User: The target is a bacterial thioredoxin-like fold domain-containing protein, possibly just one domain of it, and the binder is a nanobody.

Target sequence: MMQVKILSTPACGECAKAKKLLEEIKPQYPELVVEEVDMATPEGQEIISKYMIMSSPGVIINGELFSTGALDKQKLIEKLDNLK

Starting nanobody: QVQLVESGGGLVQAGGSLRLSCAVSGRTDSIGNVGWFRQAPGKEREFVATIDWSLGVTLYADSVKGRFTISRDTAKNMVFLQMNSLKIEDTALYYCAVDLRPDFHFATEPEEYDYWGQGTQVTVSS

Predicted structure:
């Protein structure tokens, strides 16, 4: 099970990079499900509070905070490979 | 090219309340955090609270959580600090500060802030 939530805002360059990275690796992970959550919505703000997210984007994998800010491709791949 | 003016400081008895205001003017199109810091004599400047301008989400230092509330008025470019249940330890010069990084983040260190006000004195007596 590979459930990824990405919390983002529209004016966020690192968010755009992270979303692009997730799209690029999707073919290598057929179980990967990606949900984008807008930080400005009530759901987004509840998640910010719950996980104490300190910057954008926030990336949550299987209910556990994985990263905030710039998403590291190598670390993401290592995490997903361990979930196979 | 941002100017910050604090107001609302004063002398108050322990257990009392004060409301600080911070007016932000100038080039305000890239406001990120607006935060409050305080400095007591002989101490380093200490983080109190911050609010992210675009989302309105807040973060507090543990020492003030539950007693202080930061809020904003985006129409007036103002930030407020409601201080309740004041203690003698809250006595300090209170500064507001702003960073110009509009992406969501919390800034808790003074070095992350670009512009500072001159401060308003809060004195809590027994």
């Amino acid at each position: 099970m590979m459930q990824v939530k990405i919390l983002s805002t529209p004016a966020c360059g690192e968010c755009a990079k992270a979303k692009k990275l997730l799209e690029e690796i999707k073919p290598q992970y057929p179980e990967l499900v990606v949900e984008e959550v807008d930080m400005a919505t009530p759901e987004g703000q509840e998640i910010i509070s719950k996980y104490m997210i300190m910057s954008s984007p926030g990336v949550i994998i299987n209910g556990e905070l994985f990263s905030t800010g710039a998403l590291d491709k190598q670390k993401l791949i290592e995490k997903l490979d361990n979930l196979k | 090219q941002v100017q910050l003016v604090e107001s609302g400081g004063g002398l108050v008895q322990a257990g009392g309340s004060l409301r600080l205001s911070c007016a932000v003017s100038g080039r305000t199109d890239s406001i990120g955090n607006v935060g409050w810091f305080r400095q007591a004599p002989g101490k380093e400047r200490e983080f109190v609270a911050t609010i992210d301008w675009s989302l309105g989400v807040t973060l507090y230092a543990d020492s003030v959580k539950g007693r202080f509330t930061i809020s904003r008025d985006t129409a007036k470019n103002m930030v407020f600090l409601q201080m309740n249940s004041l203690k003698i330890e809250d006595t300090a010069l209170y500064y507001c500060a702003v960073d110009l990084r509009p992406d969501f983040h919390f800034a808790t260190e003074p070095e992350e802030y670009d512009y500072w006000g001159q401060g308003t004195q809060v004195t809590v007596s027994s």

Where do they meet?

Expert: The site spans target loops and a helix. Numbering each chain sequentially, without an antibody scheme, the binder's CDR2 loop sets Leu55 against target Met39 and Ala40, Val57 against target Gln45, and Leu59 against target Met54. In CDR3, binder Phe104, His105 and Phe106 cover the target stretch from Ile53 to Ser56. All structures and binding outcomes here are predictions, with no experimental measurements behind them.

User: Do V57L, T58I and H105Q together make the nanobody bind better?

Expert: Yes, predicted binding rises greatly, and this mutant becomes the parent, the design on which further replacements are made. The pose shifts. Binder Leu57 lies on target Met39 and Ala40, and the backbone of binder Ile58 hydrogen-bonds to target Gln45, both jobs formerly done by binder Leu55. Binder Leu59 gains target Met52, and framework Lys65 hydrogen-bonds to target Ser49. Binder Gln105 only grazes target Met54 and Ser55, whereas histidine rested against Ser55. No single replacement can be given the credit.

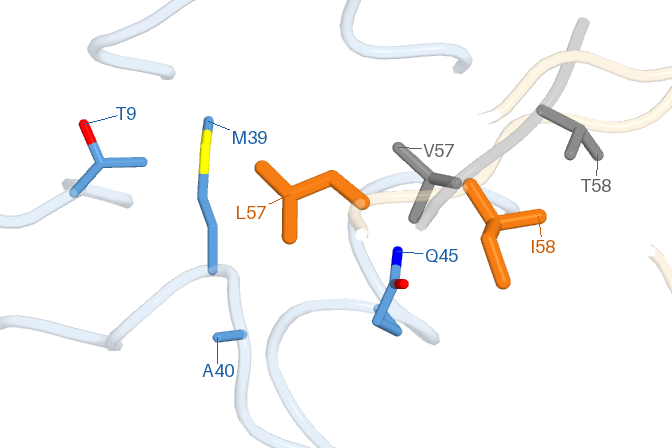
V57L and T58I near target Met39, Ala40 and Gln45, with old side chains gray, new ones orange and target residues blue. Only one of the repeated predictions is pictured each time, with dashes for its possible hydrogen bonds; the text counts only contacts that most of the models share.

User: Does the D52W mutant outperform the parent?

Expert: No, they are predicted to perform alike, so the parent stays. Neither aspartate nor tryptophan at binder position 52 keeps steady contact with the target.

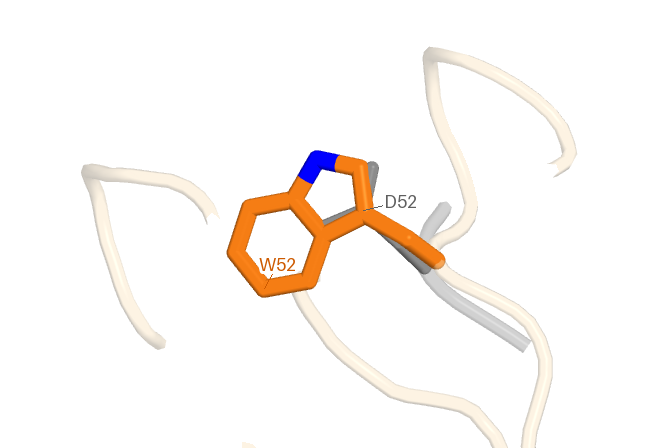
D52W, with no target residue close enough to draw.

User: Judge I58A: does binding drop?

Expert: Yes, predicted binding drops sharply. Alanine only brushes target Gln45 and Ile48, and the backbone hydrogen bond to Gln45 disappears, as does a bond from binder Lys65 to target Ser49. Alanine has the same backbone atoms, so the branched isoleucine may help by holding the strand in position.

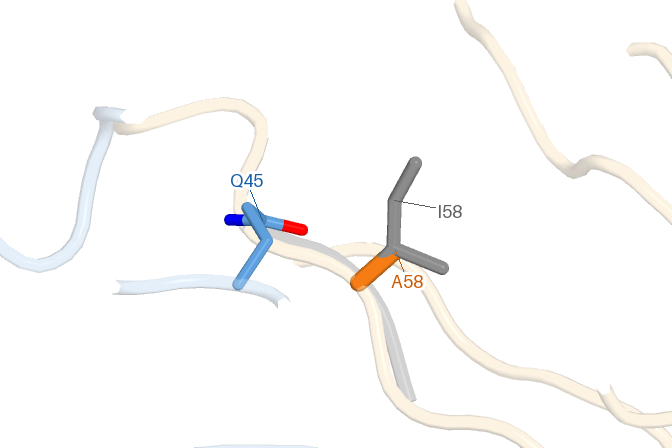
I58A beside target Gln45.

User: Does L57I improve binding?

Expert: No, the mutant is predicted to bind far worse. Isoleucine meets target Met39 and Ala40 just as leucine does, so the contacts don't explain the loss. Branching nearer the backbone may fit this spot less well.

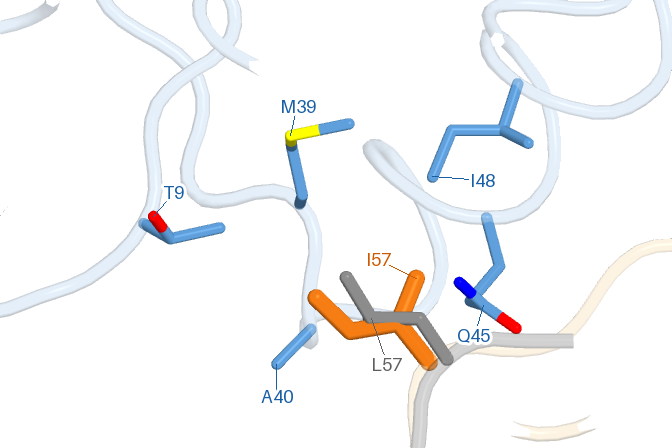
L57I near target Met39, Ala40 and Gln45.

User: Does a mutant with L100E, D103E and T108I outperform the parent?

Expert: Yes, it is predicted to bind better, and it becomes the parent. Binder positions 100 and 103 have no lasting target contact before or after. Binder position 108 stays against target Met54, whose nonpolar side chain plausibly suits isoleucine better than threonine, though the three effects cannot be separated.

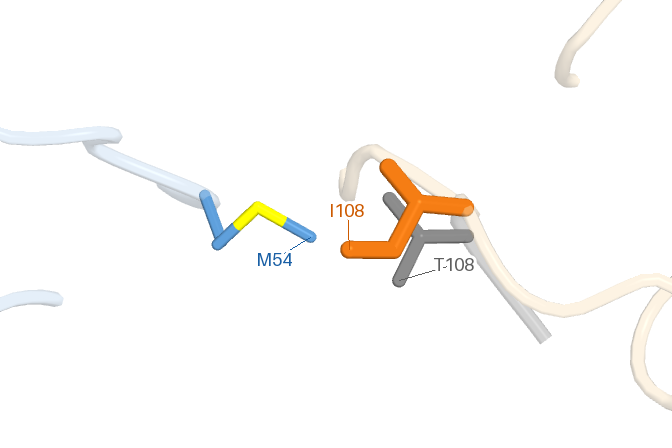
T108I beside target Met54.

User: Does binding fall with L59A?

Expert: Yes, it falls steeply in the prediction. The parent's Leu59 nestles against target Met52 and Met54, while the mutant has no reliable modelled pose. Alanine is probably too short to reach those methionines.

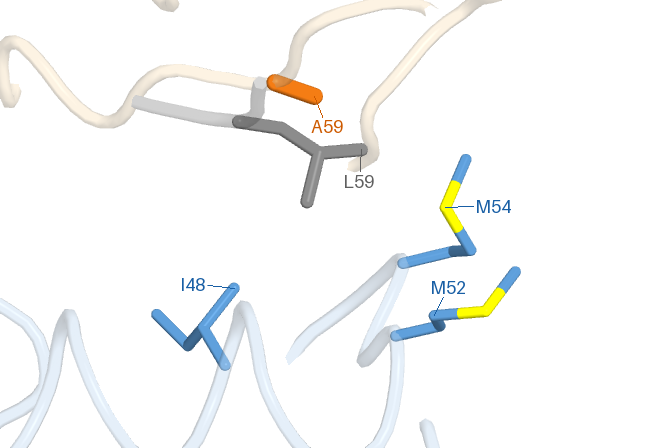
L59A near target Ile48, Met52 and Met54.

User: Does D52W, made on the current parent, improve binding?

Expert: Yes, predicted binding goes up, and this mutant is the new parent. Binder position 52 still has no steady target contact with either residue, leaving the gain unexplained. The same replacement makes no clear difference on the earlier parent, so its effect may depend on the rest of the sequence.

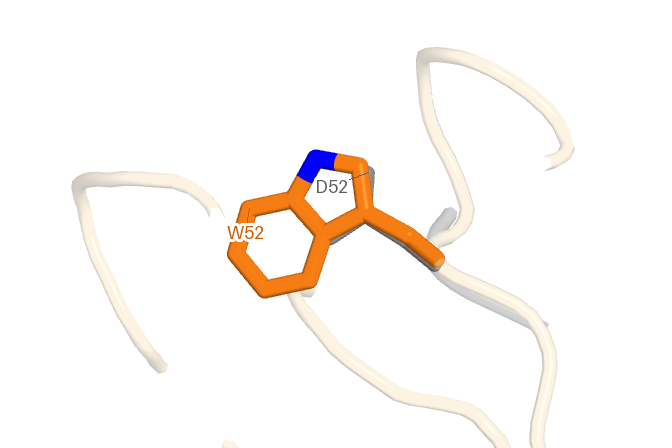
D52W, with no target residue within drawing range.

User: Does the I58R, F104Y, F106Y mutant beat the parent?

Expert: No, it is predicted to underperform badly. In the parent, Ile58 bonds to target Gln45, Phe104 lies against target Met39 and Met54 through Ser56, and Phe106 against target Ile48 and Met54. The mutant cannot be placed with confidence. Tyrosine hydroxyls may be costly to bury there, but the arginine could also be responsible.

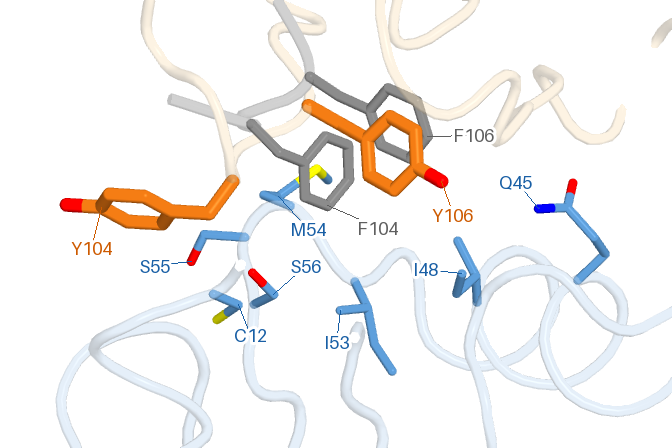
F104Y and F106Y near target Ile48, Met54, Ser55 and Ser56.

User: Judge L59G: does binding drop?

Expert: Yes, computed binding drops a long way. Glycine loses leucine's contact with target Met52, and binder Lys65 loses a hydrogen bond to target Ser49, although binder Leu55 picks up target Pro10. Together with L59A, this suggests the position needs nonpolar bulk.

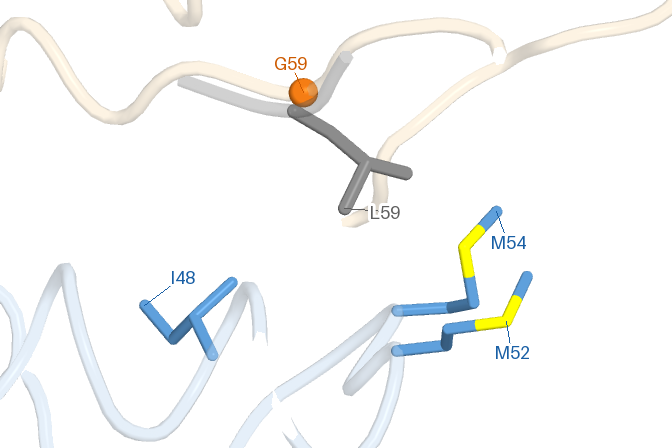
L59G near target Ile48, Met52 and Met54.

User: Do L57E, F104L and F106Y make it bind better?

Expert: No, it is expected to bind much worse. The parent's three residues all touch nonpolar target side chains, including Met39 and Met54, and no dependable pose emerges once they change. A charge beside target Met39, a lost ring and an added hydroxyl could each contribute.

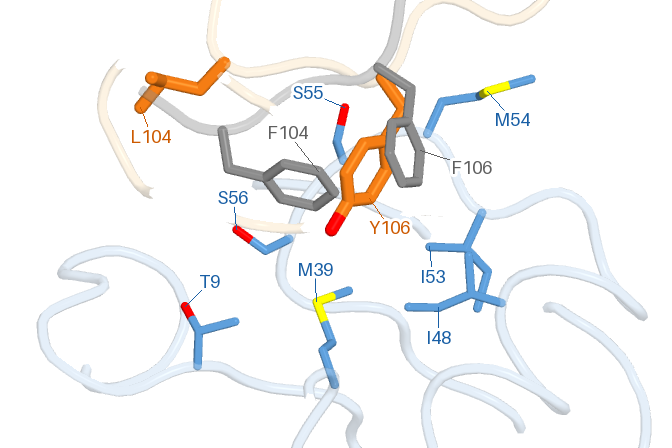
F104L and F106Y near target Met39, Ile48 and Met54.

User: Does the L59I, F104Y, I108L mutant outperform the parent?

Expert: No, it falls far behind in predicted binding. The parent's Leu59 touches target Met52, and its Phe104 and Ile108 share target Met54, but the mutant's placement is uncertain. All three replacements are conservative, which hints that exact shape matters in at least one of these places.

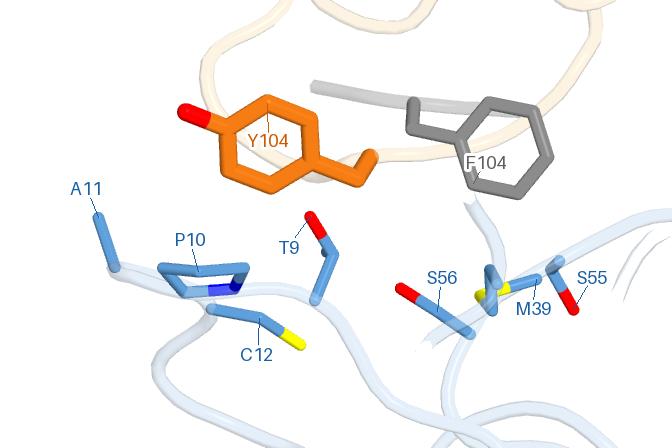
F104Y near target Met39, Ser55 and Ser56.

User: Does binding drop with F106L alone?

Expert: Yes, the predicted drop is large. Leucine keeps both the packing and the backbone-to-backbone hydrogen bond with target Met54, but no longer reaches target Ile48. The phenyl ring seems valuable because it spans both residues.

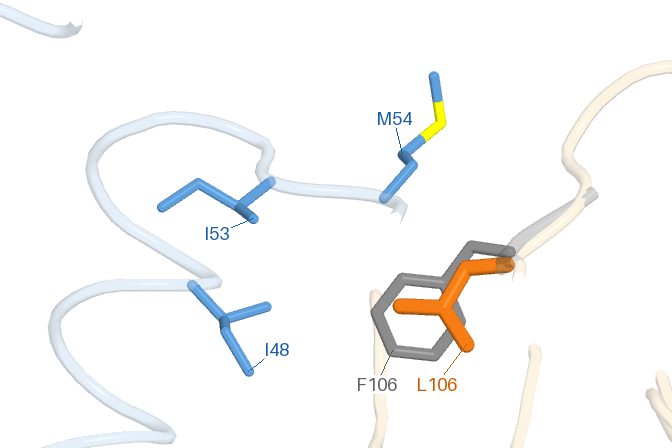
F106L near target Ile48, Ile53 and Met54.

User: Do L57A, I58N and Q105N improve binding?

Expert: No, modelled binding is far weaker. Binder Ala57 merely skims target Met39 and Gln45, where leucine sat against Met39 and Ala40. Binder Asn58 keeps the backbone bond to target Gln45 and adds another hydrogen bond to it, while binder position 105 stays marginal. Binder Phe104 loses target Met54, and binder Leu55 gains target Pro10. The added contacts apparently cannot offset the lost packing.

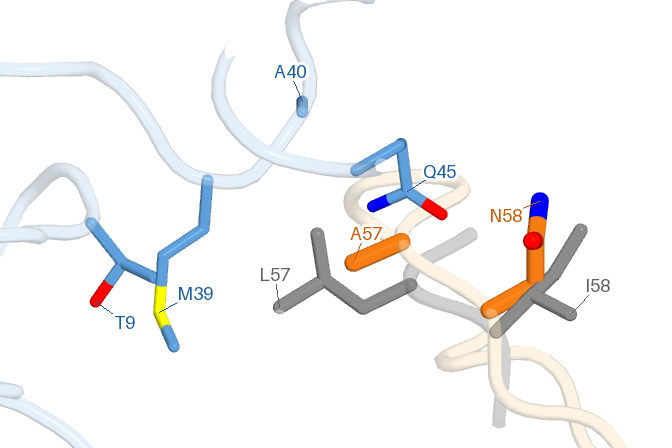
L57A and I58N near target Met39, Ala40 and Gln45.

User: Does the I58L, Q105L, I108W mutant surpass the parent?

Expert: No, it is predicted to do far worse. With no trustworthy pose, the fate of the parent's contacts from Ile58 to target Gln45 and from Ile108 to target Met54 is unclear. Tryptophan may crowd that methionine, though either leucine could also hurt.

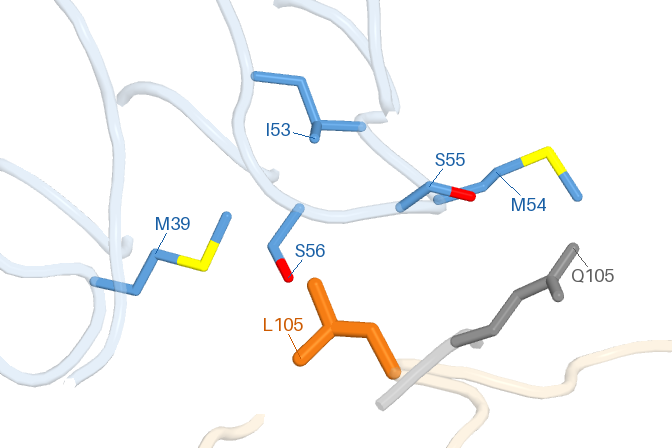
Q105L near target Met54, Ser55 and Ser56.

User: Judge L55R, L57A and F106I together: does binding drop?

Expert: Yes, predicted binding drops heavily. The parent's Leu55 rests on target Thr9, and its Leu57 and Phe106 cover nonpolar patches, whereas the mutant finds no convincing pose. Shrinking those two side chains probably sacrifices packing, and the arginine's share is unknown.

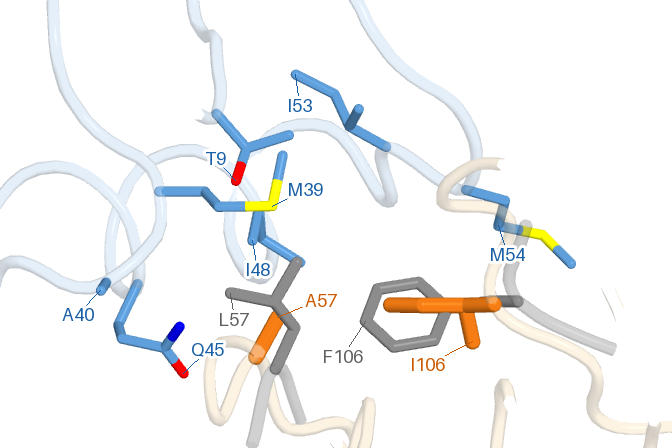
F106I and L57A near target Met39, Ala40, Ile48 and Met54.

User: Does F106W make the nanobody bind better?

Expert: No, it is predicted to bind far worse. Phenylalanine fits against target Ile48 and Met54, but tryptophan leaves the complex without a well-defined arrangement. Since leucine also loses, this spot appears to favor phenylalanine's particular size and shape.

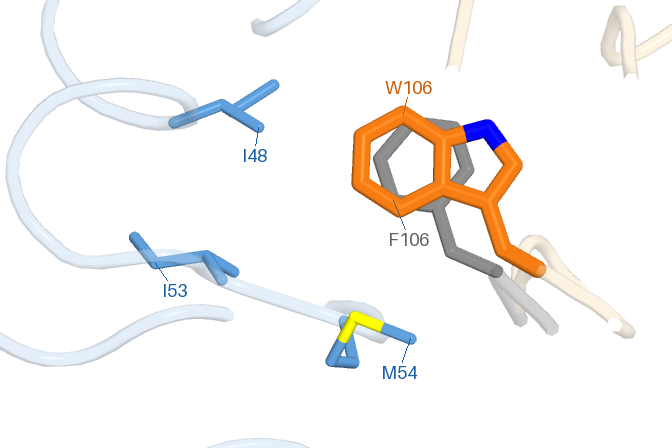
F106W near target Ile48, Ile53 and Met54.

User: Which design is best overall, and what does this target want?

Expert: The best carries D52W, V57L, T58I, L100E, D103E, H105Q and T108I. It is predicted to bind far better than the starting nanobody, with a confidently modelled interface.

Final sequence: QVQLVESGGGLVQAGGSLRLSCAVSGRTDSIGNVGWFRQAPGKEREFVATIWWSLGLILYADSVKGRFTISRDTAKNMVFLQMNSLKIEDTALYYCAVDERPEFQFAIEPEEYDYWGQGTQVTVSS

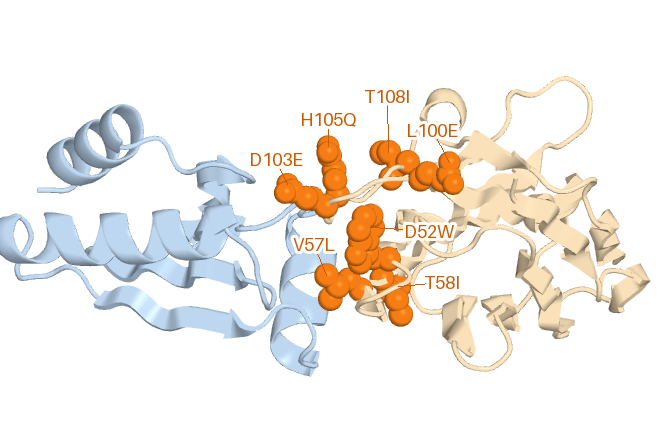
The final complex, with the target pale blue, the binder pale orange and side chains that differ from the start as orange spheres.

The predictions favor closely fitted nonpolar side chains over a methionine-rich surface. In the binder's CDR2, that means Leu57 on target Met39 and Ala40, Leu59 on target Met52, and Ile58 with its backbone bonded to target Gln45. Framework Lys65 adds hydrogen bonds to target Ser49.

In CDR3, they favor Phe106 bridging target Ile48 and Met54 while pairing with the Met54 backbone. Binder Phe104 and Ile108 also meet that methionine, though neither is changed on its own. Binder Trp52 helps in the later parent without steady target contact.

The predictions argue against shortening binder residues 58 or 59, swapping leucine for isoleucine at 57, or making 106 smaller or larger. Charges and hydroxyls on the nonpolar contacts also look unfavorable, although that evidence comes only from combined replacements.